A phenylalanine on a β-strand, with arginines all around it, marks this site on the target, RNA 2',3'-cyclic phosphodiesterase from Actinopolyspora. The binder is a 118-residue nanobody. All structures and binding effects described here are computed, and none is measured.

Target sequence: MRVFTALWPSEAAVRDLSEVLDEQRAAWSALSGELRGFRFVSAGQWHLTLCFHGDGADPDEVAEKLRTGVAALRENDSEFTVPELRLAGAGTFRGVLWTGVVPGGEPETRDRRDRLLRALARTAGADPRRFRPHVTVARWARGTLDPSRIPHRLTEYTGPVWSAGELAVVASERGRGGVRYRTVHRIPLLPS

Starting nanobody: EVQLVESGGGLVQPGGSLTLSCAASGSTTGIDEMAWYRQAPGKKRELVAGIDDEGDIYYMDSVKGRFTISRDNAKNSVYLQMNSLRAEDTAVYYCAAVFLDGYLGHYWGQGTLVTVSS

Folding the sequences together gives this model.
């Protein structure tokens, strides 16, 4: 059982990106014919991983550290807010097609919002300087996709702003039908 | 954390053979692919061969038919059998553990030098 900490995009953000992918059916059919094992990740599984904890991690201990770390972030920053994010752009890496996760909101607040997102990744246990916020939307078995083959609609994509009100501690298992995710803990970023 | 230890580099004549080995230790269960890269003097590091967690294999075009990648899951090790070596294969060869979820990147070994020279 693998454990990771994630943010789930809003239903509206998922729907907006899903419509863009559907509009590009012919382009995706061409790519799927050229890449061994090309498959889309189910839209219900799209997520931003903040930190991968591995098989040996205890999800209860992860959640407790997250609760403590989030409380500390709130206490040490009087302007602490939930992250505002958007899905934007696309790229590839070693059999992964991804879309980026970038700060939303006004231009003058984007640096602060980026620092918040990276602080959450650090709180989850990641090195924020190696953290590359993204959502995986497709995978294939081997090779590199030439970035010029990605449909322009996706490389120029900019989705709606969404808020991430909680961290999710997620357990993942590989089964016969692929990867299955189960949220084990939810850690609100603000008191309710 | 993943630690990678490479071995098997050395000096070999053109047409000769070498086997490179890479042993992985630490948190290896999250690795999506094990791969070999190489870097010749004055050039950028390039992907030579990779093998993923389902056993699917990639080779760069210039090494197809000459190099064979394999893995031993019981030993957490990956191997590169290099046959019919040419001068242009001279490079430092790096083992990489590739993560495709969370951290989208590589952990690298220290590298092992392969010199193909008369």
């Amino acid at each position: 059982m693998r454990v990771f900490t994630a943010l789930w995009p809003s239903e509206a953000a998922v729907r907006d990106l899903s419509e863009v992918l559907d509009e590009q059916r012919a382009a995706w059919s061409a790519l799927s014919g050229e890449l061994r094992g090309f498959r889309f990740v189910s839209a219900g599984q799209w997520h931003l991983t903040l930190c991968f904890h591995g098989d040996g991690a205890d999800p209860d201990e992860v959640a407790e550290k997250l609760r403590t770390g989030v409380a500390a972030l709130r206490e040490n920053d009087s302007e602490f807010t939930v992250p505002e994010l958007r899905l934007a752009g696309a790229g590839t890496f070693r059999g992964v097609l991804w879309t980026g996760v970038v700060p939303g909101g006004e231009p003058e607040t984007r640096d602060r919002r980026d620092r918040l997102l990276r602080a959450l990744a650090r709180t989850a246990g990641a090195d924020p300087r190696r953290f590359r916020p993204h959502v995986t939307v497709a995978r294939w078995a081997r090779g590199t996709l030439d970035p010029s083959r990605i449909p322009h609609r996706l490389t120029e994509y900019t989705g709606p702003v969404w808020s991430a009100g909680e961290l999710a501690v997620v357990a993942s298992e590989r089964g016969r039908g692929g990867v299955r995710y189960r949220t084990v803990h939810r850690i609100p970023l603000l008191p309710s | 954390e993943v630690q990678l230890v490479e071995s098997g580099g050395g000096l070999v004549q053109p047409g000769g053979s070498l086997t490179l080995s890479c042993a992985a230790s630490g948190s290896t269960t999250g690795i999506d692919e094990m791969a070999w890269y190489r870097q010749a003097p004055g050039k950028k590091r390039e992907l030579v061969a990779g093998i993923d967690d389902e056993g699917d294999i990639y080779y760069m075009d210039s090494v197809k038919g000459r190099f064979t990648i394999s893995r031993d899951n019981a030993k957490n090790s990956v191997y590169l059998q290099m046959n019919s070596l040419r001068a242009e294969d001279t490079a430092v060869y790096y083992c990489a553990a590739v993560f495709l979820d969370g951290y989208l990147g590589h952990y690298w070994g220290q590298g092992t030098l392969v010199t193909v020279s008369s």

Numbering is sequential along each chain, with no antibody scheme. The phenylalanine is target Phe93, and the starting binder meets it with Val98, Leu100, Leu104 and His106 of CDR3. Each variant is made from the current lead, the best design so far.

## Variant 1: Y58D

Binder Tyr58, in CDR2, rests against target Arg142. Where Y58D is made, predicted affinity slips, and the starting design remains the lead. The variant cannot be placed reliably on the target, so its contacts offer no explanation.

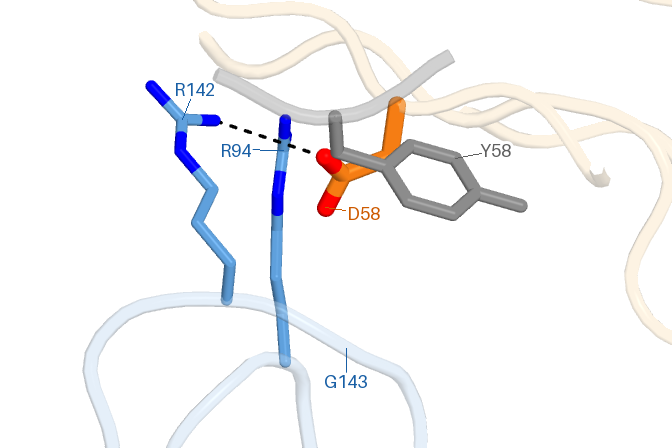
Y58D, with the old side chain in gray, the new one in orange, and target Arg94, Arg142 and Gly143 in blue. The close-ups each come from a single predicted structure, whose polar contacts are dashed; the text counts only contacts that most of the models share.

## Variant 2: E33R, D52G, Y58D, G102A

Binder Glu33 (CDR1) forms a salt bridge with target Arg94, Asp52 (CDR2) has no stable partner, Tyr58 lies against target Arg142, and Gly102 (CDR3) grazes target Thr49 and His134. Benchmarked against the current lead, this variant ranks higher for predicted binding, and all four changes carry forward.

Ala102 nestles against target Thr49 and Phe131 and makes a main-chain hydrogen bond with Arg132. Asp58 adds a salt bridge to target Arg142, while Arg33 and Gly52 make no lasting contact. Closer packing and charge pairing may both help, but no change is isolated here.

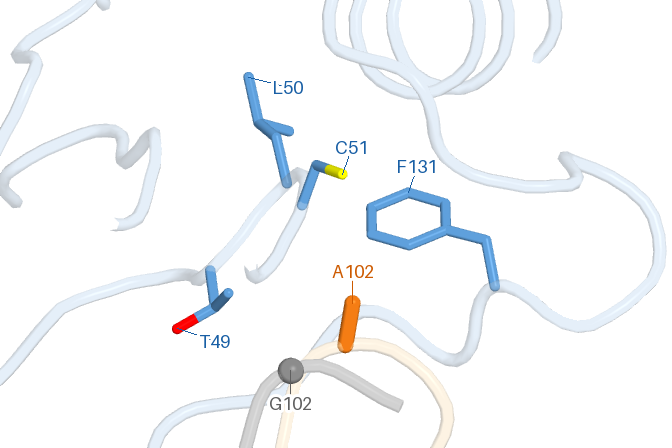
G102A beside target Thr49, Leu50, Cys51 and Phe131.

## Variant 3: A102G

This change removes the methyl group of binder Ala102, which sits against target Thr49 and Phe131. A102G seems to hurt predicted binding badly and is dropped. No dependable model of the complex results. In this background, alanine may fill a small space or restrain the loop.

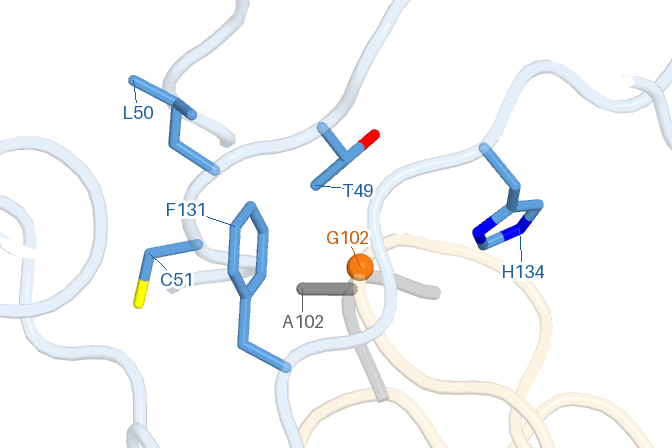
A102G beside target Thr49, Leu50, Cys51, Phe131 and His134.

## Variant 4: Y103F

Binder Tyr103, in CDR3, lies against target Ala126, Arg130 and Phe131 and hydrogen-bonds to the backbone of Asp127. With Y103F, predicted affinity falls steeply, and the lead stands. The variant's position is uncertain, but since only the hydroxyl is removed, that hydrogen bond probably matters.

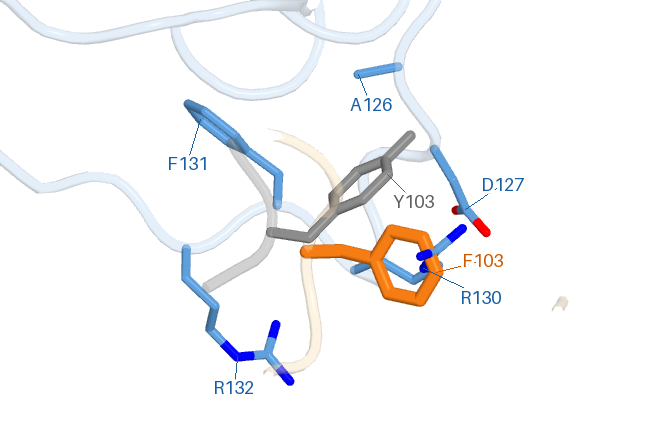
Y103F laid onto the earlier design's pose, with target Ala126, Asp127, Arg130, Phe131 and Arg132.

## Variant 5: H106E

Binder His106, late in CDR3, touches target Phe93. Against the current lead, H106E ranks higher for predicted binding and becomes the new lead. Glu106 keeps that contact and adds a salt bridge to target Arg94, although binder Ala102 loses touch with target Phe131. Glutamate likely suits the spot because its methylenes can lie on the ring while its carboxylate reaches the arginine.

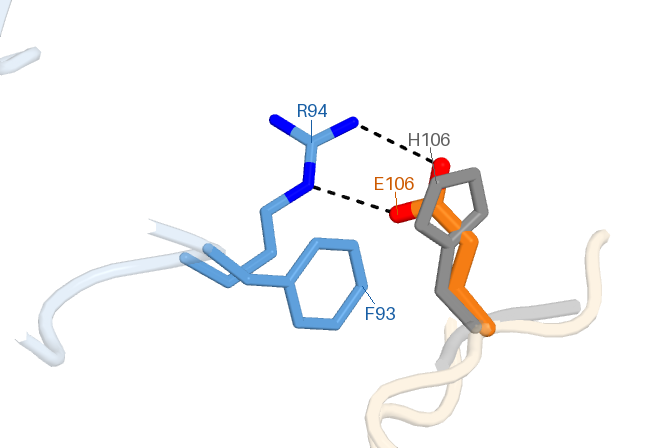
H106E beside target Phe93 and Arg94.

## Variant 6: D101S, Y103R

In CDR3, binder Asp101 contacts target Thr49 and Phe52, and its backbone bonds to His134. Binder Tyr103 holds the target loop around Asp127. The pair seems to hurt predicted binding severely and is not kept. There is no trustworthy pose, though removing an acid and adding a base plausibly works against so arginine-rich a surface.

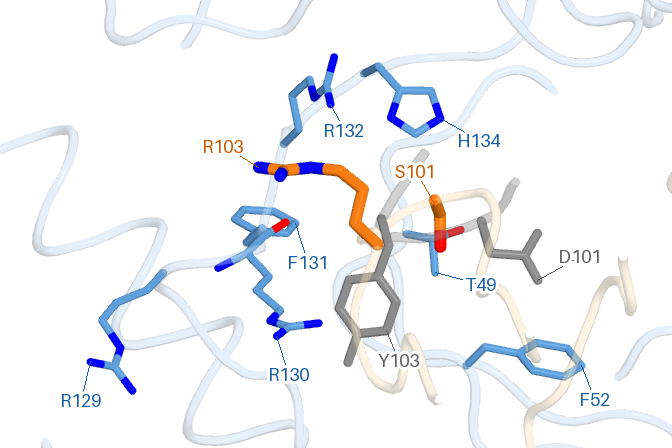
Y103R and D101S with target Thr49, Phe52, Arg129, Arg130, Phe131, Arg132 and His134.

## Variant 7: A102G, Y103Q

Binder Ala102 touches target Thr49 and bonds to the Arg132 backbone, while binder Tyr103 engages target Ala126, Asp127, Arg130 and Phe131. Where both changes are made, predicted affinity drops sharply, and the lead is unchanged.

Gly102 retains only its backbone bond, and Gln103 reaches only target Arg130. Losing the ring's packing and the Asp127 bond is a likely cost, but the two changes cannot be separated.

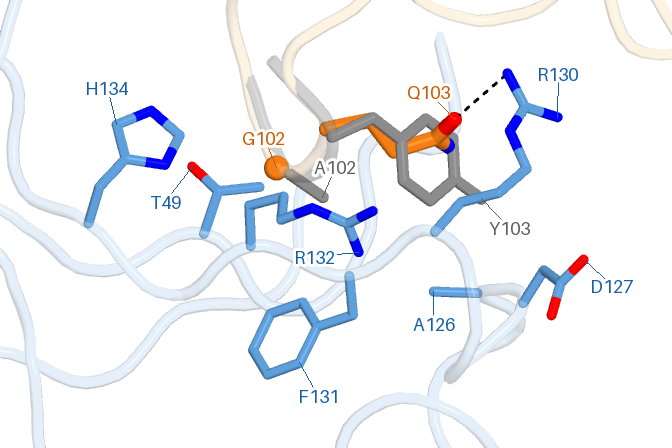
A102G and Y103Q with target Thr49, Ala126, Asp127, Arg130, Phe131, Arg132 and His134.

## Variant 8: R33D, L100Y

Binder Arg33 has no regular partner. Binder Leu100 sits on target Phe93 and Val96, with its backbone bonded to His134. Compared with the current lead, the variant ranks about equally for predicted binding and is not adopted.

Asp33 pairs with target Arg142. Tyr100 keeps the leucine's contacts and adds target Arg94, Arg139 and a hydrogen bond to the Gly95 backbone. The contacts do not explain why these additions bring no gain.

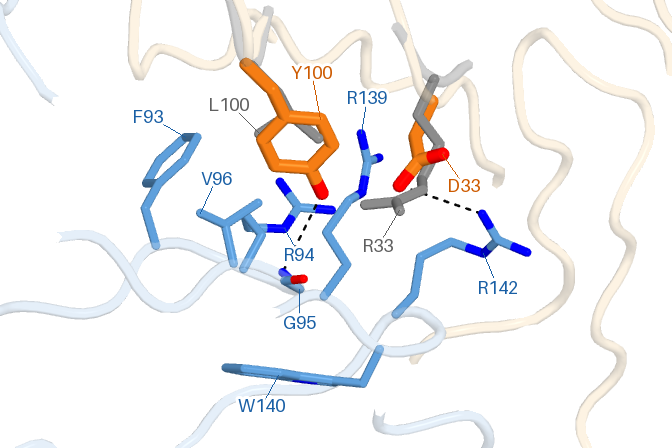
L100Y and R33D with target Phe93, Arg94, Gly95, Val96, Arg139, Trp140 and Arg142.

## Variant 9: G30I

Binder Gly30, in CDR1, only brushes target Phe52. G30I seems to hurt predicted binding, so glycine stays. Ile30 presses against target Phe52 and His53 and bonds to the Phe52 backbone, but the nanobody shifts. Binder Asp58 loses its salt bridge to target Arg142, and binder Glu54 its packing against target Arg174. These CDR2 losses may outweigh the local gain.

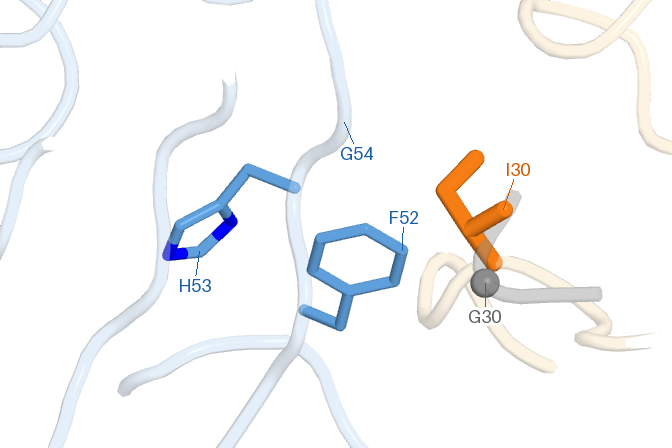
G30I beside target Phe52, His53 and Gly54.

## Variant 10: T29S, R33E, A102G, Y103Q

In CDR1, binder Thr29 lies against target Phe52 and His53, and Arg33 is unpaired. Binder Ala102 and Tyr103 hold target Thr49 and the loop from Ala126 to Arg132. With these four changes, predicted affinity falls a long way, and none is kept.

Binder Glu33 and Asp32 gain salt bridges to target Arg94 and Arg2, respectively. However, Ser29 and Gly102 only skim the surface, and Gln103 again reaches just target Arg130. The new charge pairs apparently cannot replace the lost fit.

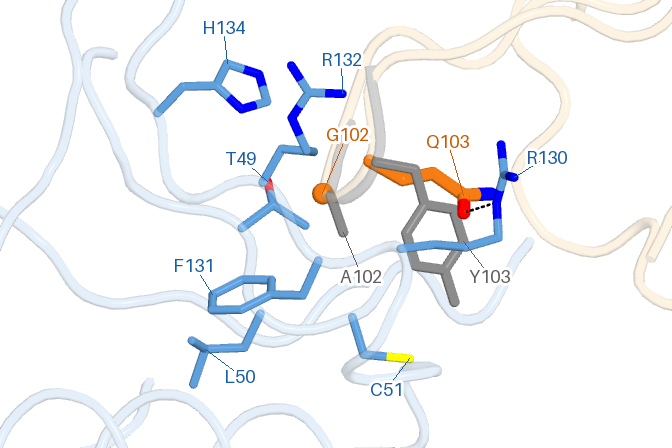
Y103Q and A102G with target Thr49, Leu50, Cys51, Arg130, Phe131, Arg132 and His134.

## Variant 11: E54D, Y103L, L104R, Y107F

Binder Glu54, in CDR2, pairs with target Arg174. In CDR3, Tyr103 and Tyr107 both meet target Arg130, and Leu104 sits among target Phe93, Trp98, Arg132 and His134. Benchmarked against the current lead, the variant ranks far lower for predicted binding and is set aside.

No reliable pose emerges. Placing arginine in the leucine's largely aromatic niche and removing both tyrosine hydroxyls are plausible causes, but the blame cannot be divided.

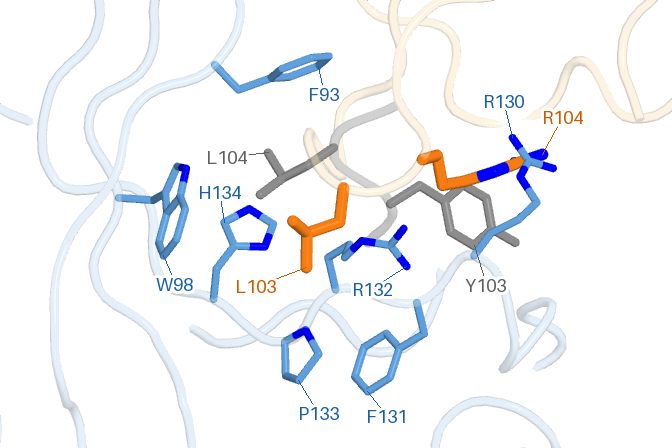
Y103L and L104R laid onto the earlier design's pose, with target Phe93, Trp98, Arg130, Phe131, Arg132, Pro133 and His134.

## Variant 12: G52D, A102G

Binder Gly52 makes no lasting contact, and Ala102 meets target Thr49 and the Arg132 backbone. Both changes restore starting residues. Together they seem to help predicted binding greatly, and the variant becomes the current lead.

Asp52 forms a salt bridge with target Arg139, which it lacks in the starting design, and Gly102 keeps the backbone bond. The backbones of binder Val48 and Tyr59 gain hydrogen bonds to target Arg142 and Arg36, respectively, and binder Glu54 reaches target Val179. A102G alone is costly in variant 3, so its effect appears to depend on context. With Asp52 and Glu106 present, the methyl group may be dispensable.

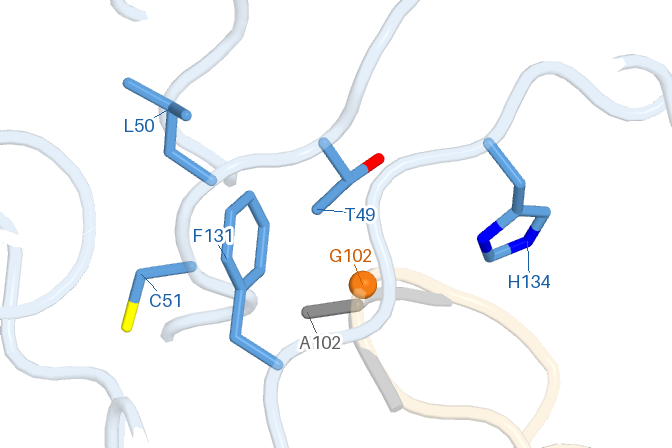
A102G with target Thr49, Leu50, Cys51, Phe131 and His134.

## Variant 13: D52S

Binder Asp52 pairs with target Arg139. Where D52S is made, predicted affinity plunges, and aspartate stays. Ser52 finds no stable partner, and binder framework residue Val48 loses its bond to target Arg142. This single change suggests that the salt bridge is important in the present arrangement.

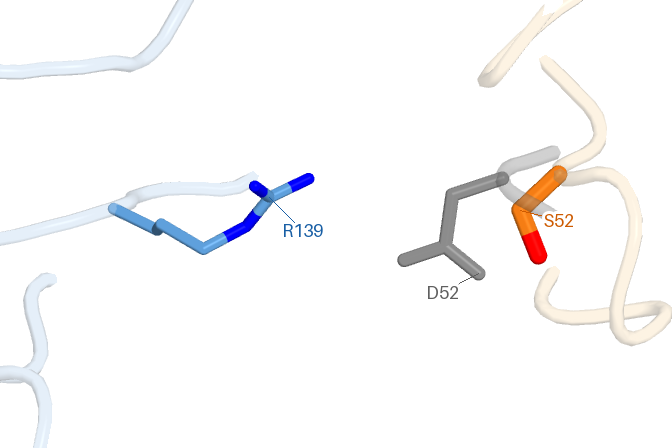
D52S beside target Arg139.

## Variant 14: D32S, Y59H, L100D, Y103F

Binder Asp32 (CDR1) pairs with target Arg139, and the Tyr59 backbone (CDR2) bonds to target Arg36. Binder Leu100 covers target Phe93 and Val96, and Tyr103 holds the target loop around Asp127. Against the current lead, the variant ranks far lower for predicted binding and is dropped.

Ser32 and His59 disengage. Asp100 gains a salt bridge to target Arg139 but leaves Phe93, and Phe103 retains only target Arg130. Any of these losses could contribute, and variant 4 makes Y103F a likely factor.

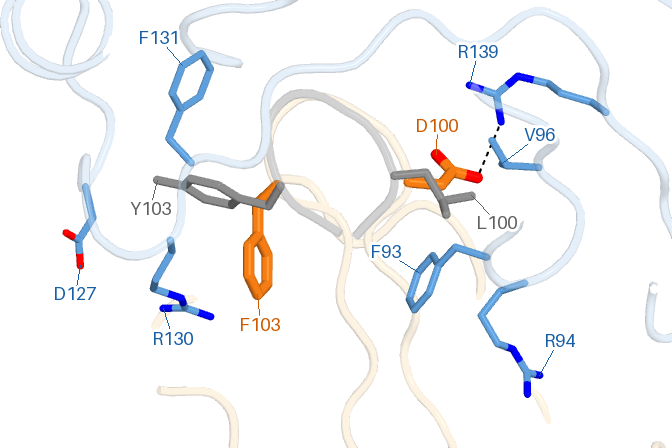
L100D and Y103F with target Phe93, Arg94, Val96, Asp127, Arg130, Phe131 and Arg139.

## Variant 15: D58T

Binder Asp58 now forms salt bridges with target Arg36 and Arg142 and touches Ala141. D58T seems to hurt predicted binding heavily, so the lead holds. Thr58 still leans on target Arg142, but both salt bridges go, as do the backbone bonds from binder Leu47 and Val48 to that arginine. The charge probably anchors this edge of the interface, although variant 1 suggests that it needs the right background.

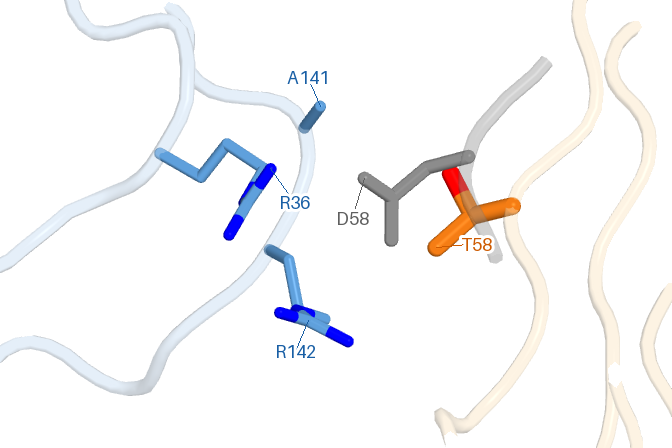
D58T beside target Arg36, Ala141 and Arg142.

## Variant 16: E54D

Binder Glu54 pairs with target Arg2, lies along Arg174 and Val179, and bonds to Arg174 through its own backbone. With E54D, predicted affinity declines steeply, and glutamate stays. Asp54 forms salt bridges with both arginines but loses the backbone bond and the Val179 contact. Since the charge is the same, glutamate's extra reach appears to be what counts.

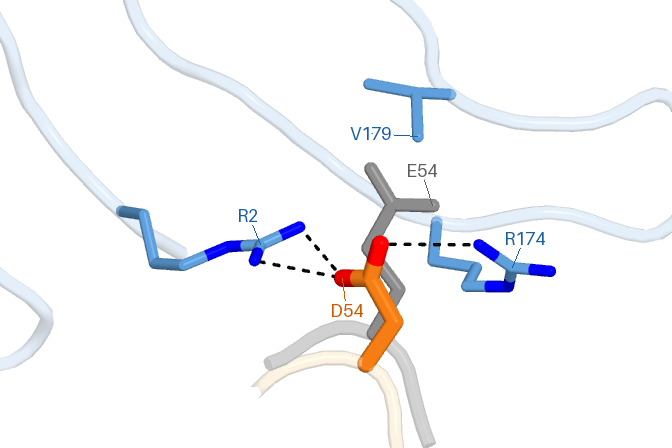
E54D beside target Arg2, Arg174 and Val179.

## The resulting design

Variant 12 is the best overall and ranks far above the start for predicted binding. Its net changes are E33R, Y58D and H106E.

Final sequence: EVQLVESGGGLVQPGGSLTLSCAASGSTTGIDRMAWYRQAPGKKRELVAGIDDEGDIDYMDSVKGRFTISRDNAKNSVYLQMNSLRAEDTAVYYCAAVFLDGYLGEYWGQGTLVTVSS

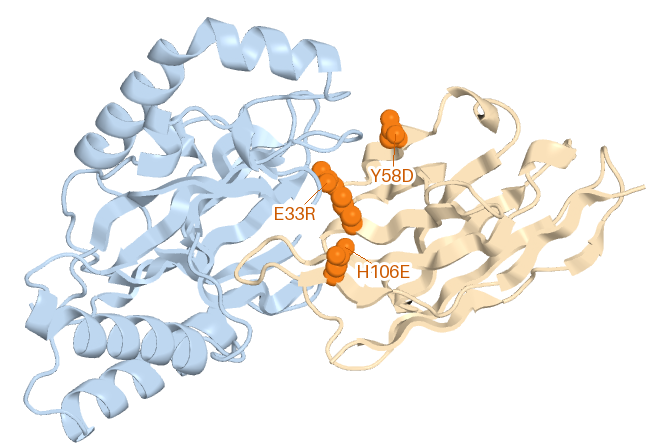
The whole final complex, with the target in pale blue, the binder in pale orange and the side chains that differ from the start as orange spheres.

## What this target wants

The predictions favor acidic binder residues facing the target's arginines: Asp52 at Arg139, Glu54 at Arg2, Asp58 between Arg36 and Arg142, and Glu106 at Arg94. Position 54 favors the longer acid, and the value of Asp52 and Asp58 seems to depend on the rest of the binder. Acid is not preferred everywhere. Binder Arg33 bonds to the backbones of target Arg94 and Trp140 in the final model, although its effect is never tested alone.

In CDR3, the predictions favor tyrosine at 103, with its ring against target Arg130 and Phe131 and its hydroxyl at the Asp127 backbone. Hydrophobic residues at binder positions 100 and 104 cover target Phe93, with leucine at both and tyrosine apparently tolerated at 100. Position 102 takes glycine or alanine, depending on the background, with its main chain bonded to target Arg132.

The predictions argue against replacing binder Tyr103, neutralizing Asp52 or Asp58, shortening Glu54, or putting a bulky isoleucine at position 30. Charged residues at 100 and 104 also look unfavorable, though they appear only alongside other changes.